# Mutating a nanobody against a fimbrial protein

The target is a fimbrial protein from Enterobacteriaceae: MATGKSNVAMGLLAPESSVNSAWGFNLITGKTVTWLLDTQYGAPGRARGVGVRVYRAGNPVNFMAVSTVGSGSEGGWMPVIGSNTQQNGSQDGINYYSESFEARLASFGADTLTAGGYQSHVQVLLRIQ

The starting nanobody, numbered sequentially along its chain: QVQLVETGGGLVQAGGSLRLSCATSGFTVSTAFGGWYRQAPGKERELVASIIKNGITNYADSVKGRFTISRDNAKNTISLEMNSLKPDDTAVYYCNIRRGYSTGEENWGQGTQVTVSS

Here is the predicted structure of the unmutated complex.
Amino acid sequence: MATGKSNVAMGLLAPESSVNSAWGFNLITGKTVTWLLDTQYGAPGRARGVGVRVYRAGNPVNFMAVSTVGSGSEGGWMPVIGSNTQQNGSQDGINYYSESFEARLASFGADTLTAGGYQSHVQVLLRIQ
Amino acid sequence: QVQLVETGGGLVQAGGSLRLSCATSGFTVSTAFGGWYRQAPGKERELVASIIKNGITNYADSVKGRFTISRDNAKNTISLEMNSLKPDDTAVYYCNIRRGYSTGEENWGQGTQVTVSS
């Protein structure tokens, strides 16, 4: 949660179906989950044993498993402008920033690995404190 | 109001078997997540077995091959068949049956005691 530097936070809310599957594999901690599973996990034609992790400037981020406003970083909120966010200059009194995110497909270790498709998504939530 | 009732616990000799059952009111188990948890004295509650909406099951390493979770849609129950029981399985066993992660993990019943004597 930003204090005095930025009052905008963001969160990556996982779809309910992905959260429920992760819950069944004991992959949720509190209000967050590190693994984004397929929205139809276990359906015919879908890969088992894999999920997506997202990294912000090389560090893994947690997806929100529930959308709660008052949960801070334990609920998956992060500052939009973080300690590694790059400022890309100013124009007409407006500062411009960028941040690198990476999505990696990997084995989460709790299920048998099988080949198949993968499809998921997140909702990006923003709030001002 | 959702209520969960665990039954089937008891005292059993090591190597024996028990079948736990969990009934719920307030929703249908055919589309639900179901999980069995246990808590031994002085330890944190741990997931023992789970079954997700698509029927895929997951087990703690300590019980794999000995325990089987199942869902009975006709009886609206989630069950845990426990075979080859060990003294280390002694705990209070709790079930949790719900439609989704956010819908009330706080509705724990009294649990059912399983005691395995050597």
């Amino acid at each position: 949660m930003a204090t005095g530097k930025s009052n905008v936070a963001m969160g990556l809310l996982a779809p309910e179906s992905s959260v429920n599957s992760a819950w069944g594999f004991n992959l949720i901690t509190g209000k967050t989950v590190t693994w984004l599973l397929d929205t139809q996990y276990g359906a015919p034609g879908r890969a088992r044993g894999v999920g997506v992790r997202v990294y912000r400037a090389g560090n893994p981020v947690n997806f929100m498993a529930v959308s709660t406003v008052g949960s801070g970083s334990e609920g998956g909120w992060m500052p939009v402008i973080g300690s590694n966010t790059q400022q890309n200059g100013s124009q007409d009194g407006i500062n411009y920033y960028s941040e690198s995110f990476e999505a990696r497909l990997a084995s989460f270790g709790a299920d048998t690995l099988t080949a198949g498709g993968y499809q998921s998504h997140v909702q990006v939530l923003l709030r001002i404190q | 109001q959702v209520q969960l009732v665990e039954t089937g616990g008891g005292l059993v000799q090591a190597g024996g078997s028990l079948r736990l059952s969990c009934a719920t009111s307030g929703f249908t188990v055919s589309t639900a997540f179901g999980g069995w948890y246990r808590q031994a004295p002085g330890k944190e509650r741990e997931l023992v077995a789970s079954i997700i909406k698509n029927g895929i099951t997951n087990y703690a390493d300590s019980v794999k091959g000995r325990f089987t979770i199942s869902r009975d849609n006709a009886k609206n129950t989630i069950s845990l068949e426990m075979n080859s029981l060990k003294p280390d399985d002694t705990a209070v066993y709790y079930c949790n049956i719900r439609r989704g992660y956010s819908t009330g993990e706080e509705n724990w019943g009294q649990g059912t005691q399983v005691t395995v004597s050597s």

All structures and binding changes here are computer predictions, not laboratory measurements.

## I56->S

What happens when serine replaces I56 in the nanobody's CDR2 loop?

Result: Predicted affinity falls. The isoleucine nestles against target residues F25, Y41, G42 and R48, while the serine design has no reliably modelled binding position. A small, polar side chain probably covers this patch poorly.

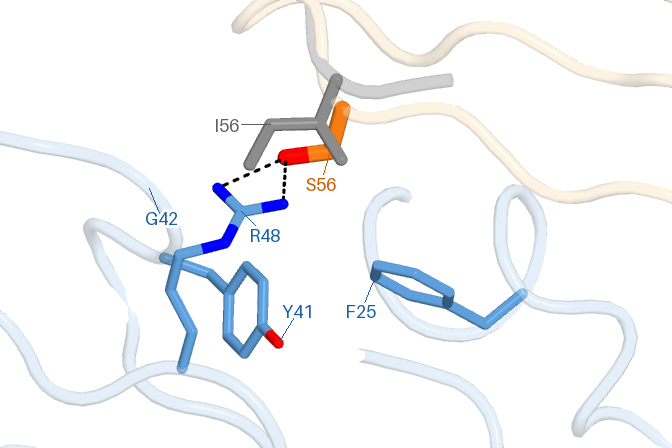
I56->S, with the old side chain in gray, the new one in orange, and target residues F25, Y41, G42 and R48 in blue. Throughout, dashed lines are the polar contacts of just the one model drawn; the description keeps to bonds found in a majority of the models.

## R98->D

How does reversing a CDR3 charge with R98->D play out?

Result: The mutation lowers predicted affinity. Arginine lies against the target's W23, a contact that short aspartate may be unable to make, though the mutant's placement is too uncertain to tell.

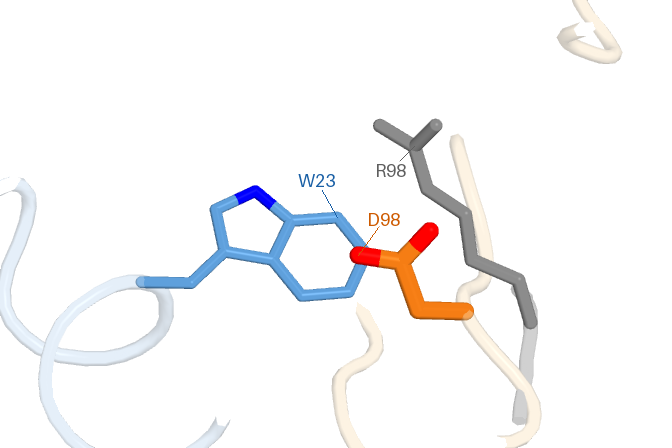
R98->D beside target W23, with the variant laid onto the parent's pose.

## N58->D

Can aspartate stand in for N58 in CDR2?

Result: Predicted affinity drops. Asparagine hydrogen-bonds to the backbone of target G24 and touches F25, whereas the mutant gives no dependable complex. Aspartate has a similar shape but adds charge and lacks the amide's hydrogen-bond donor, and either difference could matter.

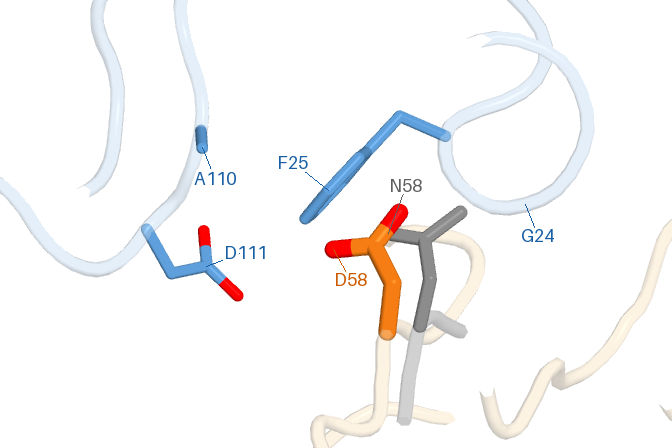
N58->D with target residues G24, F25, A110 and D111.

## G100->E

What does glutamate do in place of CDR3's G100?

Result: Predicted affinity rises, and this design becomes the parent sequence. Glycine only grazes target E16, N20 and W23, and glutamate just brushes E16. The nanobody's neighboring Y101 loses its hydrogen bonds to target N20 and G30 and its contact with I28, so the contacts do not explain the gain.

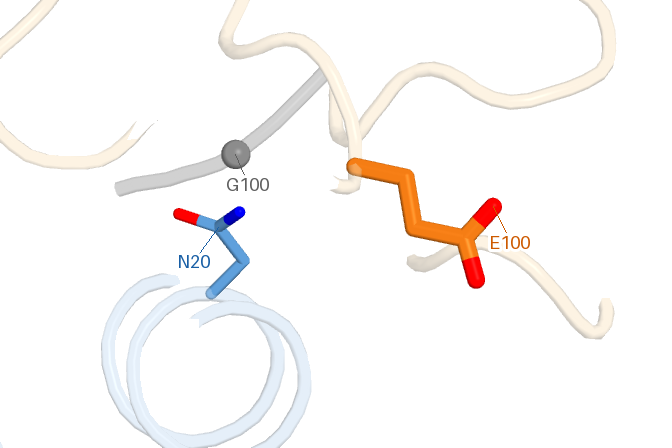
G100->E near target N20, with the old binder laid onto the new pose.

## Y101->Q

Next door in CDR3, what comes of Y101->Q?

Result: Predicted affinity rises sharply, and Q101 joins E100 in the parent sequence. The tyrosine by now only skims target E16, as does glutamine. Shedding a bulky, little-used ring may suit the loop, but no new contact accounts for the improvement.

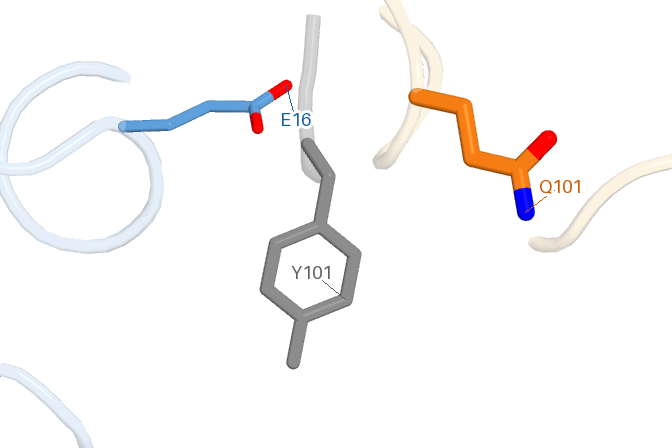
Y101->Q beside target E16.

## I56->T

Does threonine, branched like isoleucine, suit CDR2 position 56?

Result: Predicted affinity falls steeply. The parent's I56 rests against target F25, Y41 and R48, and the mutant cannot be placed with confidence. As with serine, the likely cost is lost hydrophobic surface.

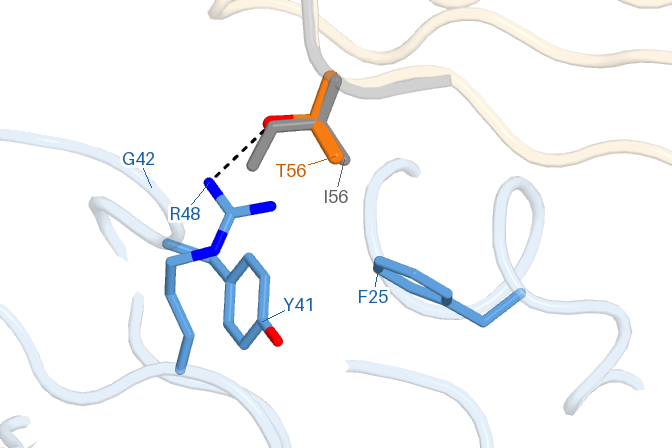
I56->T with target residues F25, Y41, G42 and R48.

## S50->T

What does the extra methyl group of S50->T do in CDR2?

Result: Predicted affinity declines. Threonine keeps serine's hydrogen bond to the backbone of target G24 and also reaches W23. However, nanobody F33 trades target G24 for N20, and nanobody A32 loses N20, suggesting that the added bulk disturbs its neighbors.

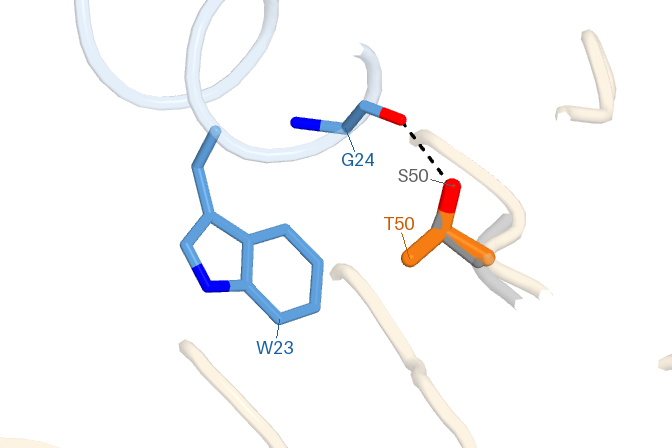
S50->T beside target W23 and G24.

## E106->L

How does the hydrophobic mutation E106->L fare in CDR3?

Result: Predicted affinity holds about steady, and the parent sequence keeps E106. Both side chains lean on target W23, so that contact apparently needs no charge. Nanobody R98 gains some packing against target N20, without evident benefit.

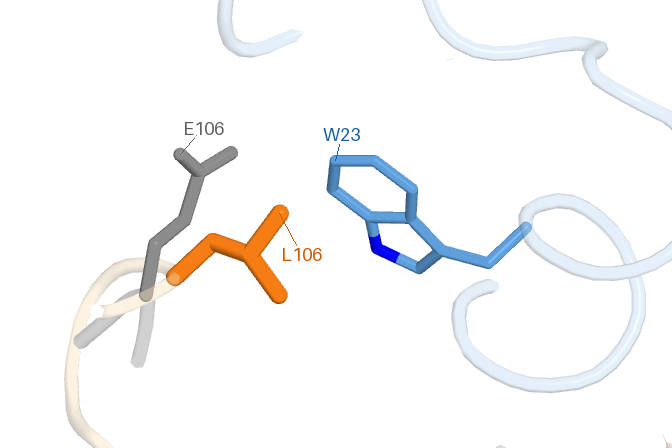
E106->L beside target W23.

## R98->K

Is lysine interchangeable with CDR3's R98?

Result: There is a large fall in predicted affinity. In the current parent, arginine hydrogen-bonds to target N20 and lies against W23. Lysine touches both but lacks the hydrogen bond, and nearby contacts rearrange. Arginine's flat guanidinium group seems to offer something that positive charge alone does not.

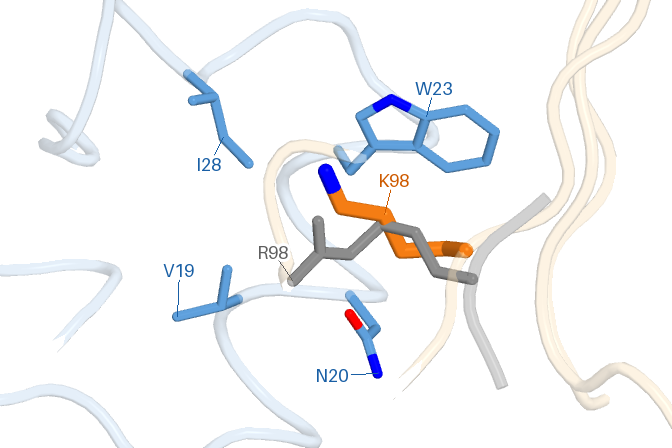
R98->K with target residues V19, N20, W23 and I28.

## S50->E

What if CDR2's S50 becomes glutamate?

Result: Predicted affinity plunges. Serine sits against target G24 and bonds to its backbone, while the glutamate design yields no trustworthy arrangement. A long, charged side chain probably fits badly so close to the target's main chain.

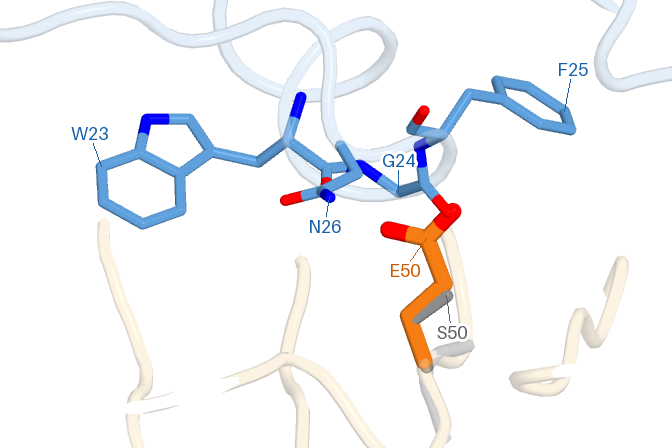
S50->E laid onto the parent's pose, with target W23, G24, F25 and N26.

## E100->D

Does shortening the CDR3 acid with E100->D matter?

Result: Predicted affinity goes down. Either residue makes only glancing contact with target E16, but the nanobody shifts. Its A32 and R98 lose interactions with target N20, and its I56 leaves target F25. New contacts with target N20 and A14 apparently do not compensate.

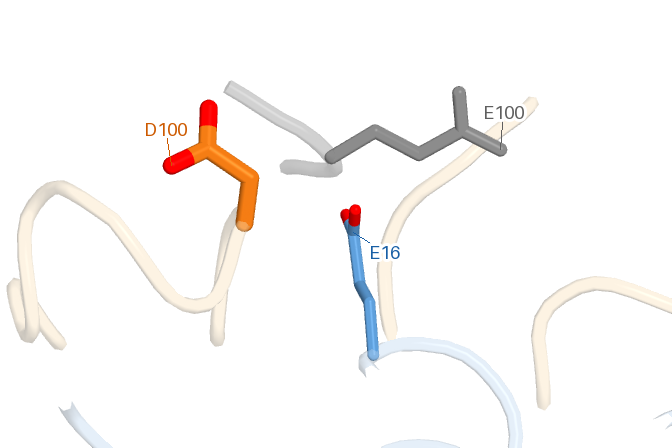
E100->D near target E16, with the old binder laid onto the new pose.

## E100->K

What about the opposite charge at that position, E100->K?

Result: Predicted affinity falls a long way. Lysine makes closer contact with target E16 than glutamate does, yet the nanobody shifts and loses the same three interactions as with aspartate. Position 100 may matter mainly through how it seats the rest of the binder.

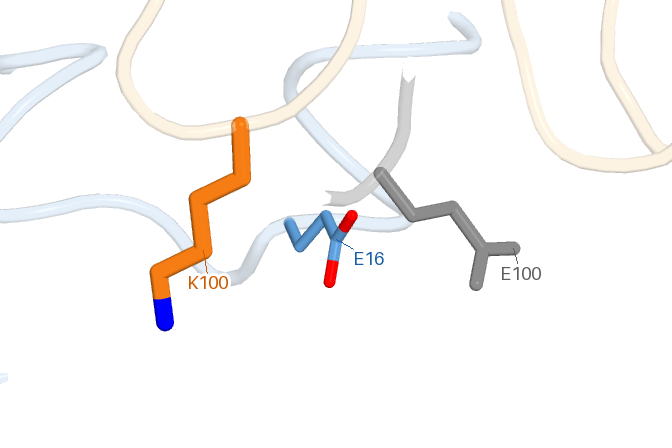
E100->K near target E16, with the old binder laid onto the new pose.

## N54->Y

How does CDR2 respond to an aromatic ring with N54->Y?

Result: Predicted affinity rises, so Y54 enters the parent sequence. Asparagine touches target G42 and hydrogen-bonds to the backbone of Y41. Tyrosine gives up that bond but spreads across target Q40, G42 and A43, while nanobody I52 and I56 adjust their contacts. Broader coverage of this target loop plausibly outweighs the lost bond.

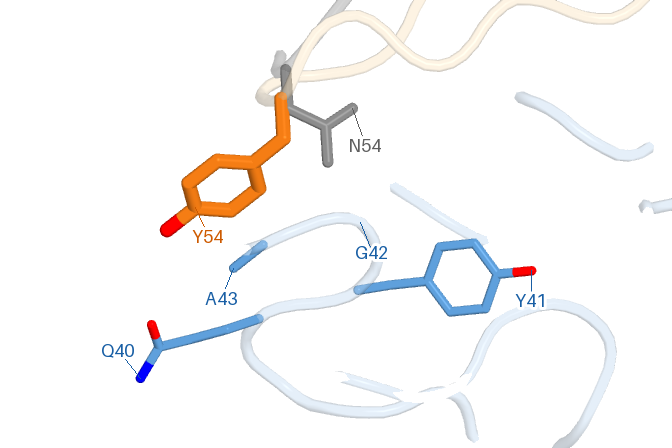
N54->Y with target residues Q40, Y41, G42 and A43.

## S50->Y

What does the same ring do in place of CDR2's S50?

Result: Predicted affinity drops sharply. Tyrosine contacts target W23 and G24 and bonds to the backbone of N20 instead of G24. Nanobody F33 loses both W23 and G24, suggesting that the ring crowds it off the target helix's aromatic patch.

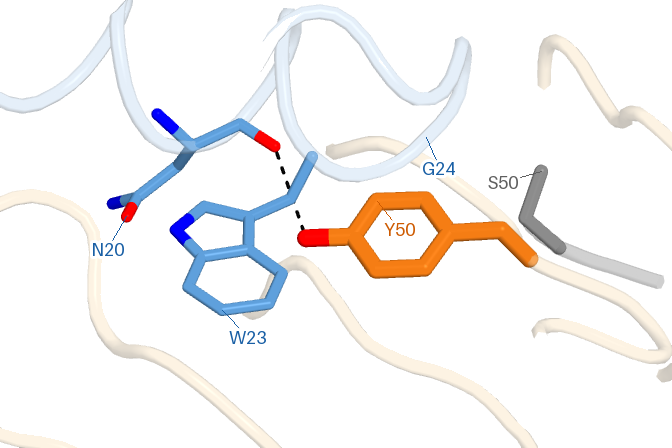
S50->Y with target residues N20, W23 and G24.

## I56->D

With target R48 nearby, how does I56->D perform in CDR2?

Result: Predicted affinity falls. Aspartate forms a salt bridge with target R48 and touches Y41, but gives up isoleucine's contacts with F25 and G42. Even with another salt bridge, from nanobody K64 to target D111, charge pairing seems not to replace hydrophobic packing.

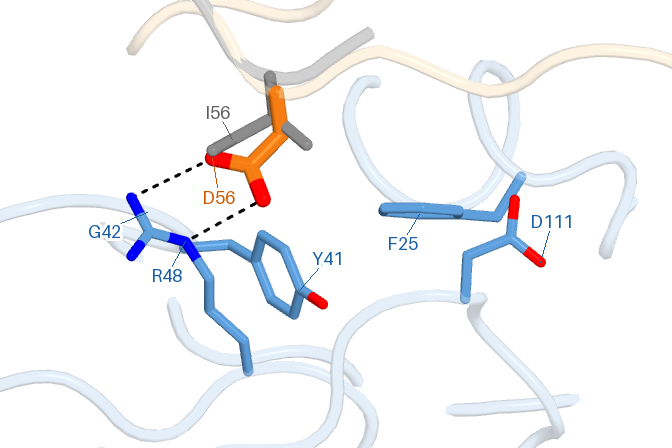
I56->D with target residues F25, Y41, G42, R48 and D111.

## A32->S

Does adding a hydroxyl in CDR1 with A32->S make a difference?

Result: Predicted affinity is essentially unchanged, and A32 stays. Both residues sit against target N20. Elsewhere, nanobody Q101 switches hydrogen-bond partners and R98 loses its bond to target N20, so gains and losses may cancel.

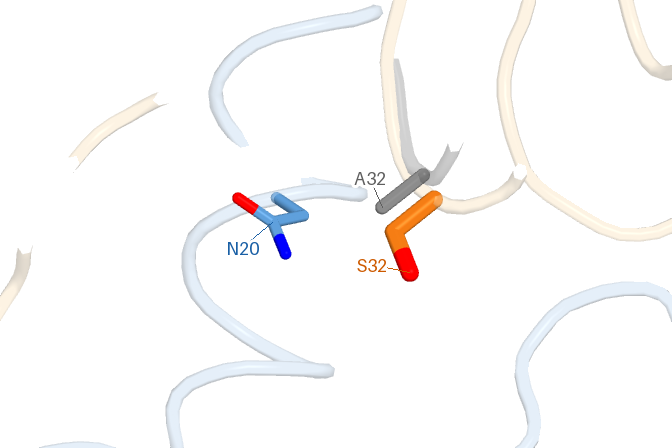
A32->S beside target N20.

## The best design: G100->E, Y101->Q and N54->Y

Together, these three mutations raise predicted affinity far above that of the starting nanobody, and the interface is modelled with confidence.

The final sequence: QVQLVETGGGLVQAGGSLRLSCATSGFTVSTAFGGWYRQAPGKERELVASIIKYGITNYADSVKGRFTISRDNAKNTISLEMNSLKPDDTAVYYCNIRREQSTGEENWGQGTQVTVSS

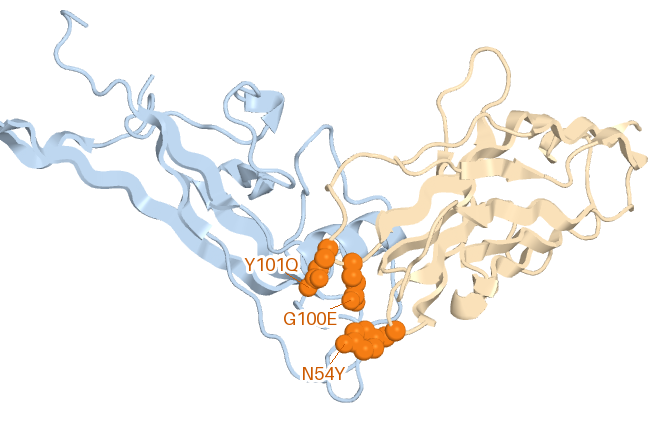
The final complex, with the target in pale blue, the nanobody in pale orange, and the mutated side chains Y54, E100 and Q101 as orange spheres.

## What this target wants from a binder

The predictions favor a close fit around the target's helical residues N20, W23, G24 and F25. On the nanobody, that means a small serine at 50 and a neutral amide at 58, both bonding to the backbone of target G24. It also means arginine at 98, which engages target N20 and W23. The nanobody's aromatic F33 covers target W23 and G24, though its importance is untested.

Against the target loop from Q40 to A43, the predictions prefer tyrosine to asparagine at nanobody position 54, alongside a hydrophobic isoleucine at 56 that also reaches target F25 and R48. In CDR3 they favor glutamate at 100 and, with it, glutamine at 101, for reasons the direct contacts leave unclear. Nanobody positions 32 and 106 tolerate serine and leucine, respectively.

The changes to avoid, judging by predicted affinity, are extra bulk at 50, polar or acidic replacements at 56, aspartate at 58, and aspartate or lysine at either 98 or 100.